Designing a minibinder for a SAM-dependent methyltransferase

Our target is a SAM-dependent methyltransferase from unclassified Candidatus Epulonipiscium, possibly a single domain of that protein.

The target sequence is: MTRRLLEISKLVIPMSRVADIGTDHGIIPKYLIEKNIASFVIACDINLKPLERAKKYIGNIKNIDIRQSDGLSNIIKEDNIDTIIIAGMGGHLIKTILDKNLDIVRAAKQLILSPQNAQEKVRKYLHSIGFQIDDEIFIEDMKKYYVIMQAKIGVEAYNEESHYKYGLINIRKANGDFKEFLQYRENVITCILKKVKSNNIRYEELQKELEVLKCTKSQMLWKY

The starting binder, 64 residues long, is: DISAEDESEIFRILEDYFGNYLYISESELMDEIRSFVAASGDSAEEILAYFKELYSEFKRKFLP

Co-folded model of the target and the binder:
Amino acid sequence: MTRRLLEISKLVIPMSRVADIGTDHGIIPKYLIEKNIASFVIACDINLKPLERAKKYIGNIKNIDIRQSDGLSNIIKEDNIDTIIIAGMGGHLIKTILDKNLDIVRAAKQLILSPQNAQEKVRKYLHSIGFQIDDEIFIEDMKKYYVIMQAKIGVEAYNEESHYKYGLINIRKANGDFKEFLQYRENVITCILKKVKSNNIRYEELQKELEVLKCTKSQMLWKY
Amino acid sequence: DISAEDESEIFRILEDYFGNYLYISESELMDEIRSFVAASGDSAEEILAYFKELYSEFKRKFLP
């Protein structure tokens, strides 16, 4: 069990009914049921081959339904899903999955989202559809950085670009992995800026990003 | 001699691996650069050579 998958599992509302979208070989579904964290899990993937691998791994465990689904398209109200997990996908795809299935999304008590990219777009989208972000977890695992977002229905908006770019909760927590990430990202941006031509559109974009990043670091220093 | 547009695309591709949480695999990175090189006509050889130089440097700096 990777650190990321363990942190996702810790967020799940106890004894909830869970939909795991794009299941990773059934690892989360099996863990949630075996540890008595969830009461029922639907393990979803659009492709049959990943689902066959999940069946082998899960075996005869009851209370796991292995279901072919394009995102949430085959999740119905009668499933009584409390928790939706979407991890291992880009932020644009996560937005599309949620936006196509808002009736199911709004009926859930909790969203647990781990976008691989476009985290800013996901944060803005959640706010635009009437969700608040209750928690974020920022971790390093095997030299990769991960964001995990927990969201529920609620009115919320941030007033700083840095809050959407990097996550207000991550800024407030200011944990070691998040600080390490900001330094890593700054080093990458700085390296690129030394190499690109000044008339390159990428130059301007990176300068802007570096400004937001430095503002983010400053906010953390101010907070005690 | 690499154009500003080609330079921009090369760095965007490198960032998908080195700069965006390393969410793509090295194989996916190579697929992206191969697609760009294949679409680049007369510039293809120069683009590939520049990418290889940058990739080697970024590996040394960011993935030791």

All structures and binding effects here are computed, and only experiments could confirm them.

We begin by changing Glu15 to Asp in the binder's first helix, and predicted affinity increases sharply. Both residues form salt bridges with the target's Arg185 and Arg202 and rest against Ile192, so the contacts alone don't explain the gain. Perhaps the shorter side chain holds its charge in place with less flexibility to lose. This mutant replaces the starting binder as our reference, the best design so far.

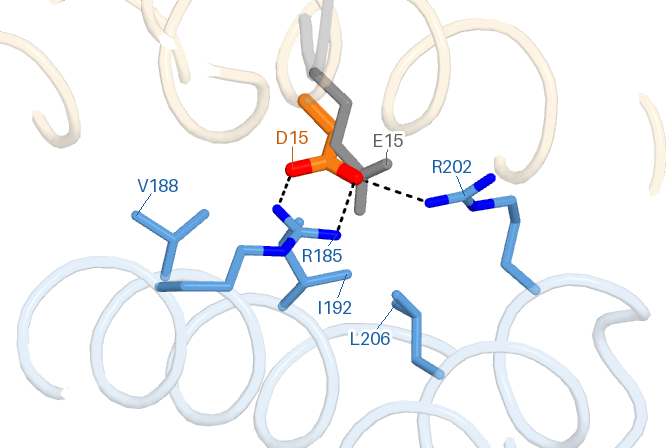
Glu15 to Asp near target Arg185, Ile192 and Arg202, with the old side chain gray, the new one orange and target residues blue. Dashes in these pictures mark polar contacts in a single prediction; the discussion ignores those that don't recur across predictions.

At the same position, Asp15 to His brings a large decrease in predicted affinity. Histidine lies against the target's Ile192 and Leu206 and hydrogen bonds to Arg202, but the salt bridges are gone. A mostly neutral ring is probably a poor substitute for a negative charge beside these arginines. We keep Asp15.

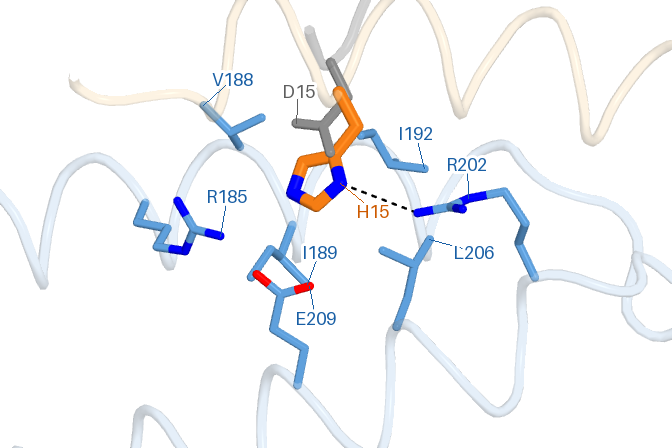
Asp15 to His, with target Arg185, Ile192, Arg202 and Leu206.

Now we change the binder's loop, Leu22 to Gly and Tyr23 to His, and predicted affinity increases. Position 22 only grazes the target's Lys144 either way. Tyr23 lay against Gln116 and Asn117, whereas His23 meets Gln116, Lys144 and Tyr146 and hydrogen bonds to the backbone of Tyr145. The binder's Tyr21 also gains a backbone-to-backbone hydrogen bond with Tyr145, although its Leu54 loses contact with target Lys195. The loop seems to settle better along the target's strand, through histidine's bonding, glycine's freedom or both. Both substitutions enter the reference.

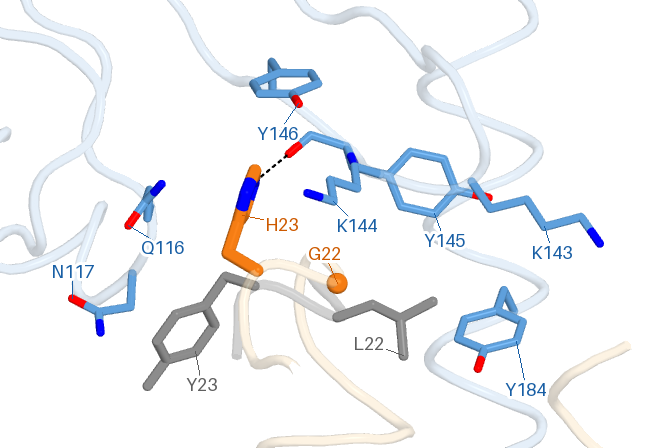
Leu22 to Gly and Tyr23 to His, with target Gln116, Lys144, Tyr145 and Tyr146.

In the binder's third helix we try Phe58 to Lys. Predicted affinity decreases steeply, and no reliable bound arrangement emerges. Phenylalanine sits against the target's Cys191, Ile192 and Lys195. Lysine would bring a positive charge onto a largely nonpolar patch, next to another lysine, which may be why it fares so poorly. Phe58 stays.

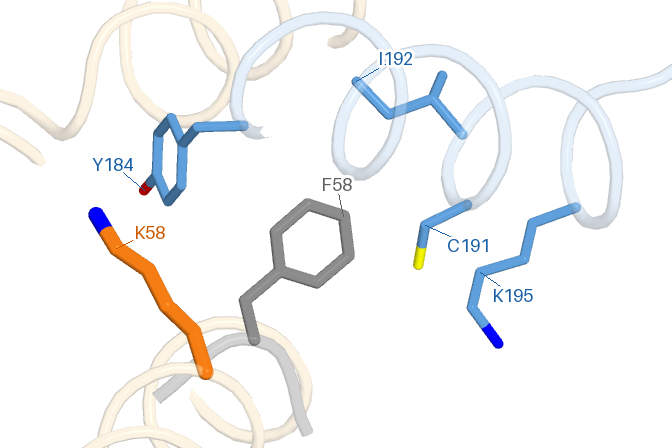
Phe58 to Lys, overlaid on the reference pose, near target Cys191, Ile192 and Lys195.

With Phe11 to Glu and Tyr50 to Met, predicted affinity decreases. Phe11, in the first helix, covers the target's Ile192, Lys195 and Val196. Glutamate reaches only Ile192 and Val196, nonpolar partners that offer its charge nothing. Met50 gives up tyrosine's faint contact with Lys195. Nearby, the binder's Ile2 and Glu7 lose some of their hold on target Lys197 and Asn200. Position 11 is the likelier cause, though it isn't tested alone, and we drop both changes.

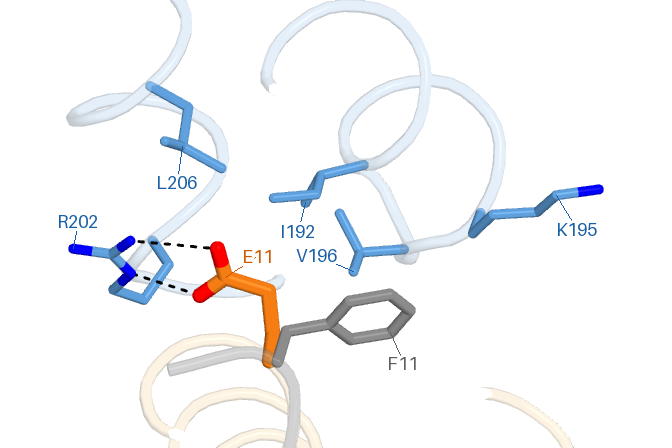
Phe11 to Glu, with target Ile192, Lys195 and Val196.

The next mutant combines Ser8 to Asp, Arg12 to Glu, Phe58 to Tyr and Phe62 to Val. The decrease in predicted affinity is large, and the binder cannot be placed with confidence. In the reference, Ser8 and Arg12 hardly reach the target, while Phe58 and Phe62 cover a helix, with Phe62 against target Tyr184, Asn187, Val188 and Cys191. Adding a hydroxyl to one ring and removing the other could spoil that fit, but we can't apportion the blame. The reference stands.

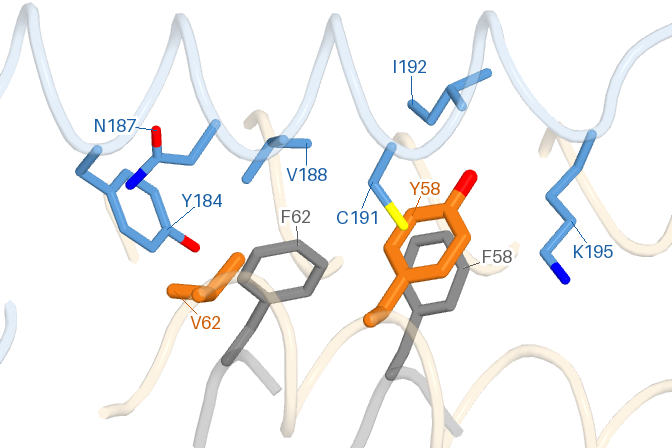
Phe58 to Tyr and Phe62 to Val, with target Tyr184, Val188, Cys191 and Ile192.

Take Glu7 to Ala, Asp15 to Val, His23 to Lys and Glu57 to Ile together. Predicted affinity decreases greatly, again without a dependable model of the complex. Glu7 had hydrogen bonded to the target's Asn200 and the backbone of Lys197, Asp15 had paired with the arginines, and Glu57 had formed a salt bridge with Lys195. All these acids become nonpolar, while His23 gives way to a positive charge near target Lys144. Any of these changes could hurt, and none is kept.

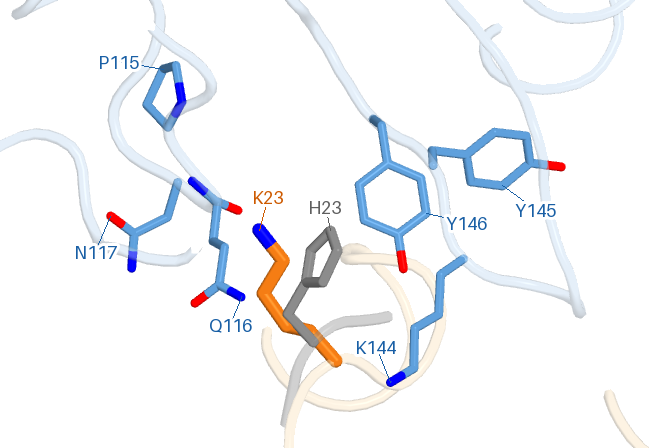
His23 to Lys, overlaid on the reference pose, near target Gln116, Lys144, Tyr145 and Tyr146.

For Phe11 to Met with Glu57 to Gln, predicted affinity decreases. Methionine touches the same target residues as phenylalanine, Ile192, Lys195 and Val196, though a flexible chain may cover them less well than a flat ring. Gln57, in the third helix, turns the salt bridge with Lys195 into a neutral hydrogen bond. Either difference could matter, and we retain Phe11 and Glu57.

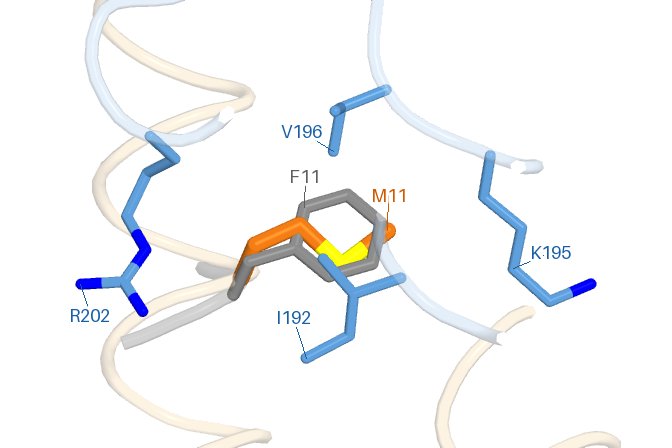
Phe11 to Met, with target Ile192, Lys195 and Val196.

Changing both Phe18 to Leu and Phe62 to Leu decreases predicted affinity. Leu18, late in the first helix, preserves the backbone hydrogen bond to the target's Tyr184 and adds contact with Val188. But Leu62 no longer reaches Tyr184, and the binder's Gly19 loses its backbone hydrogen bond to target Arg185. Nonpolar character alone may not be enough here, since ring size and shape could also count. Both phenylalanines remain.

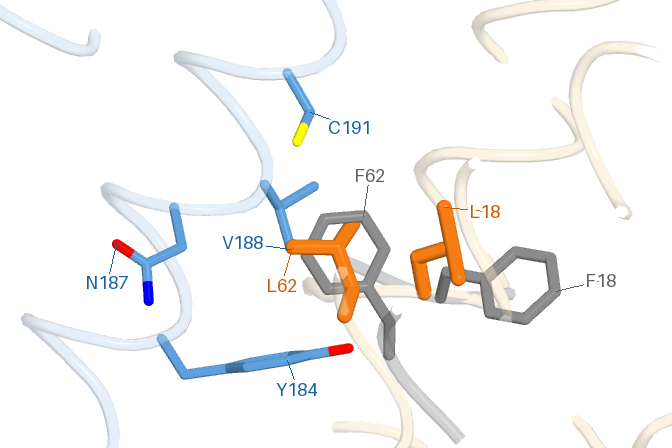
Phe18 to Leu and Phe62 to Leu, with target Tyr184, Asn187, Val188 and Cys191.

Next come Asp1 to Glu, Phe18 to His, Tyr21 to Arg and Glu57 to Asp, and predicted affinity decreases markedly. Positions 1, 18 and 57 keep their contacts, so the visible change centres on the loop. Tyr21 nestled among the target's Gln119, Phe138, Tyr145 and Phe181. Arginine shifts toward Tyr184, hydrogen bonding to Tyr145 and the backbone of Lys143. The backbone pairing with Tyr145 disappears, as does the bond from binder Gly19 to Arg185. Vacating that aromatic pocket is a plausible cause, though not an isolated one. We discard the set.

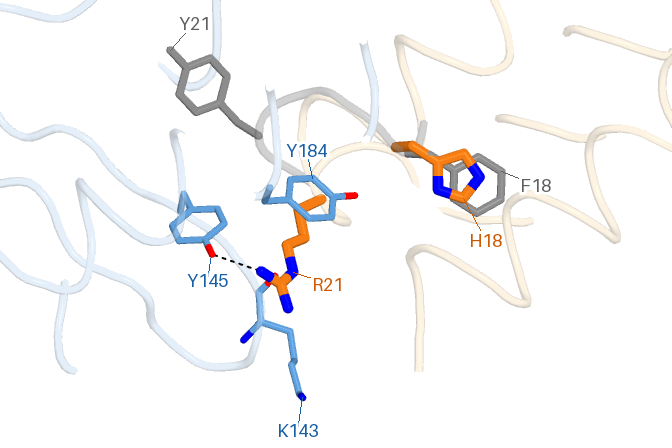
Phe18 to His and Tyr21 to Arg, with the reference overlaid on the new pose, near target Lys143, Tyr145 and Tyr184.

Another mutant carries Glu7 to Val, Asp15 to Gln, Phe18 to Ile and Glu57 to Tyr. Here predicted affinity decreases substantially. Val7 loses glutamate's hydrogen bonds and only brushes the target's Asn200. Gln15 hydrogen bonds to Arg202 and Glu209 in place of the salt bridges, and Tyr57 lies on Cys191 and Lys195 without a charge to pair. Ile18 adds contact with Val188, but the extra packing apparently can't make up for the missing acids. The reference is unchanged.

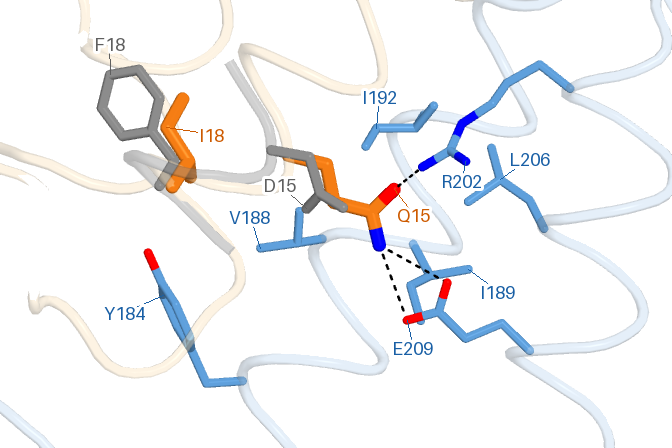
Asp15 to Gln and Phe18 to Ile, with target Tyr184, Val188, Arg202 and Glu209.

On its own, Tyr21 to Met leaves predicted affinity essentially unchanged. Methionine keeps the target's Phe138, Tyr145 and Phe181 as neighbours, trades Gln119 for Tyr146 and Val147, and preserves the backbone pairing with Tyr145. This pocket seems to accept a long nonpolar chain as readily as a ring. With no clear gain, Tyr21 stays in the reference.

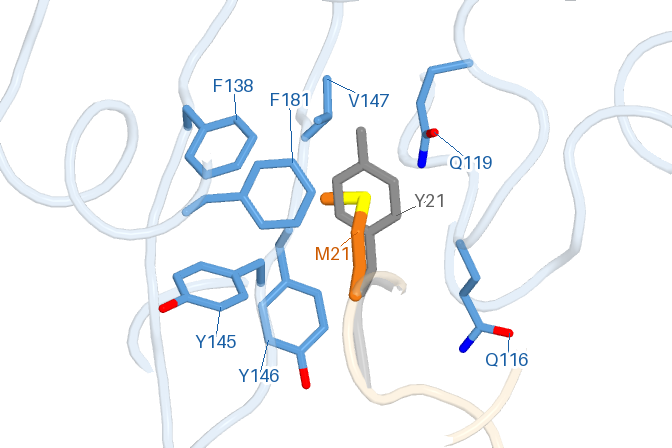
Tyr21 to Met, with target Phe138, Tyr145, Val147 and Phe181.

When we change Ser3 to Trp and Phe58 to Trp, predicted affinity decreases heavily, and the binder's position becomes uncertain. Ser3, near the amino terminus, only skims the target's Lys197, whereas Phe58 sits squarely on Cys191, Ile192 and Lys195. Tryptophan may be too bulky there, although position 3 could contribute. Like the mutants with lysine or tyrosine at 58, this one is set aside.

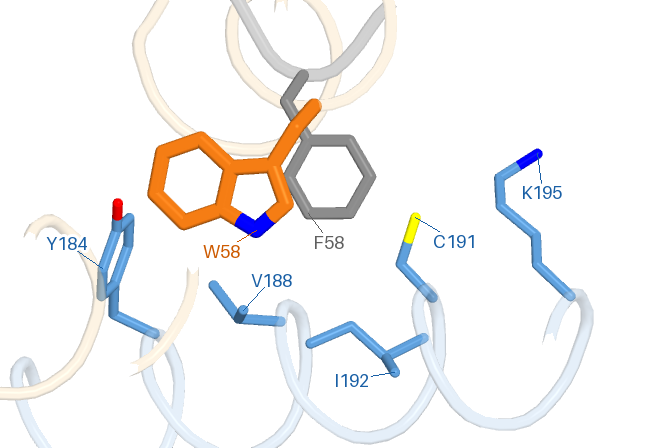
Phe58 to Trp, overlaid on the reference pose, near target Cys191, Ile192 and Lys195.

Ser8 to Ala, in the first helix, makes no real difference to predicted affinity. Both residues sit at the fringe of the interface, just brushing the target's Asn200, Ile201 and Arg202. The serine hydroxyl appears to do little for the complex, and the reference stays as it is.

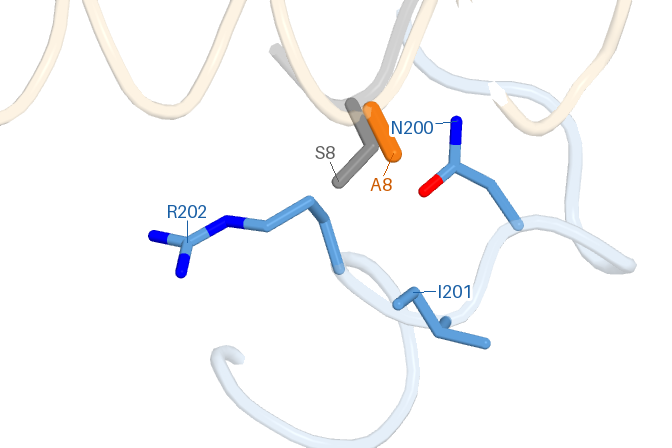
Ser8 to Ala, with target Asn200, Ile201 and Arg202.

Now we combine Ala4 to Asn, Ser8 to Ala, Asn20 to Gly and Tyr21 to Met, and predicted affinity increases. Ala4 offered only a backbone hydrogen bond to the target's Asn200. Asn4 keeps it, packs against that residue and adds hydrogen bonds to Lys197 and Asn199. Ala8 and Gly20 make only glancing contacts, Met21 fills the aromatic pocket, and the binder's Glu57 now also packs against target Lys195. Since Ala8 and Met21 were each neutral alone, the gain probably comes from Asn4, a more flexible loop at Gly20, or the combination. All four substitutions join the reference.

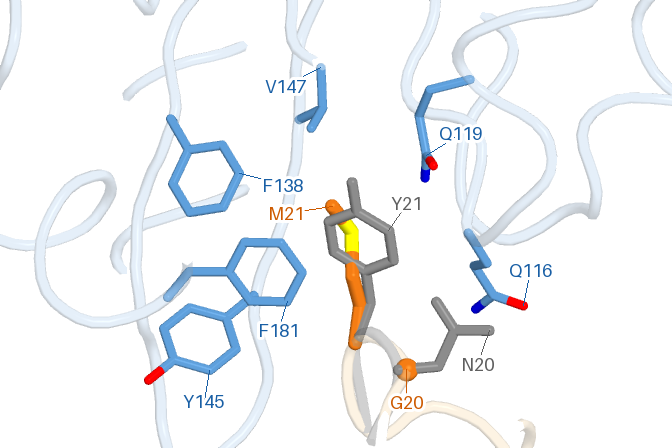
Asn20 to Gly and Tyr21 to Met, with target Gln119, Phe138, Tyr145, Val147 and Phe181.

From this new reference, Ser3 to Asn holds predicted affinity about level. Either side chain makes only slight contact with the target's Lys197. The neighbouring Asn4 gains a hydrogen bond to the backbone of target Asn199, but with no evident benefit, so we keep Ser3.

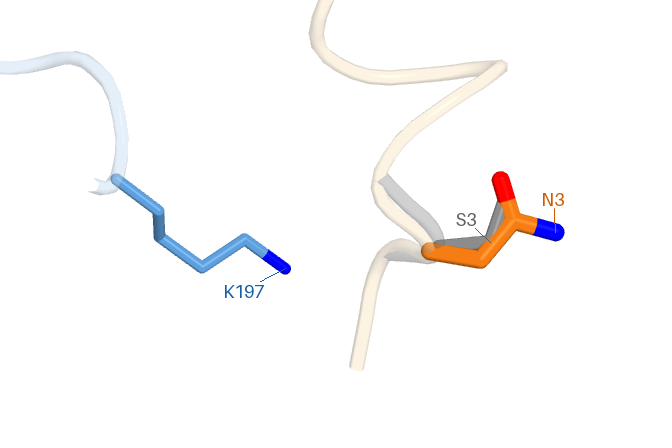
Ser3 to Asn, beside target Lys197.

With Ala8 to Gly, Arg12 to Lys, Glu57 to Arg and Phe62 to Leu, we see a large decrease in predicted affinity. Arg57 replaces the salt bridge to the target's Lys195 with a like charge close by. Leu62 retains only Val188, losing Tyr184, Asn187 and Cys191. Lys12 gains contact with Arg202, while Gly8 stays peripheral but may loosen the first helix. Repulsion and lost packing probably add up, and none of this is carried forward.

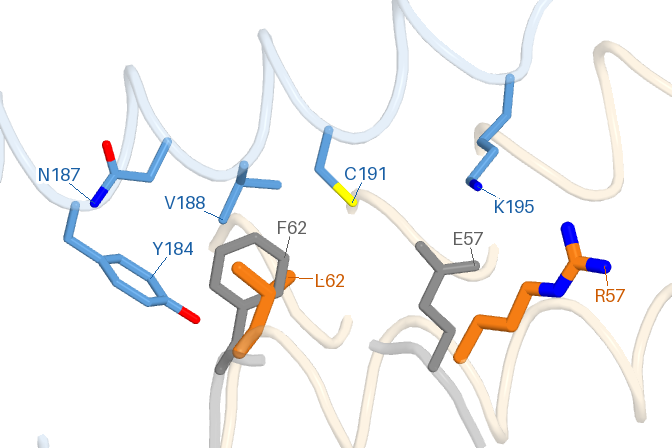
Glu57 to Arg and Phe62 to Leu, with target Tyr184, Val188, Cys191 and Lys195.

Pairing Phe11 to Met with Met21 to Thr decreases predicted affinity. Met11 again keeps phenylalanine's neighbours. Thr21 touches the target's Phe181 and Arg185 but loses Gln119, Phe138, Tyr145 and Val147, along with the backbone pairing, although binder His23 gains a hydrogen bond to the backbone of Gln116. Threonine looks too short for the pocket, but Met11 has appeared in a weaker mutant before and may share the cost. We keep the reference.

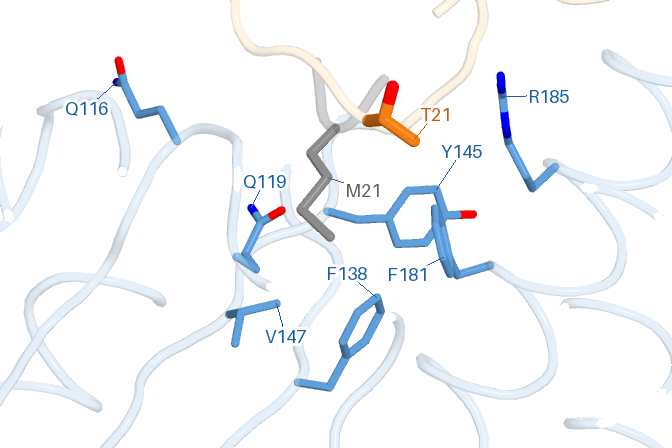
Met21 to Thr, with target Phe138, Tyr145, Val147, Phe181 and Arg185.

The best design overall is therefore the reference carrying Ala4 to Asn, Ser8 to Ala, Glu15 to Asp, Asn20 to Gly, Tyr21 to Met, Leu22 to Gly and Tyr23 to His. Its interface is modelled with confidence, and its predicted affinity is far above that of the starting binder.

Its sequence is: DISNEDEAEIFRILDDYFGGMGHISESELMDEIRSFVAASGDSAEEILAYFKELYSEFKRKFLP

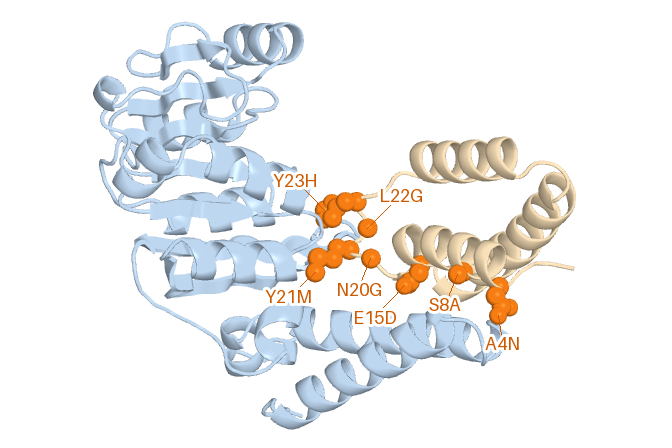
The final complex, with the target pale blue, the binder pale orange and side chains that differ from the start shown as orange spheres.

So what does this target want? The predictions favor a binder that covers the target helix from Tyr184 to Lys195, and the adjoining Val196, with phenylalanines at binder positions 11, 58 and 62. Around them they favor acids: above all Asp15, facing target Arg185 and Arg202, but also Glu57 at Lys195 and Glu7 at Lys197 and Asn200, with Asn4 bonding to the same target loop. In the binder's own loop, they favor methionine or tyrosine at 21 to fill the aromatic pocket, and His23 against the target's strand, with glycines at 20 and 22. Positions 3 and 8 tolerate the small changes tested alone.

The predictions argue against neutralizing the acids, putting positive charge near target Lys195, replacing the phenylalanines, or placing a short or charged residue at 21. The evidence is most direct at positions 15 and 58, where single substitutions change the outcome, while most of the rest comes from changes made together.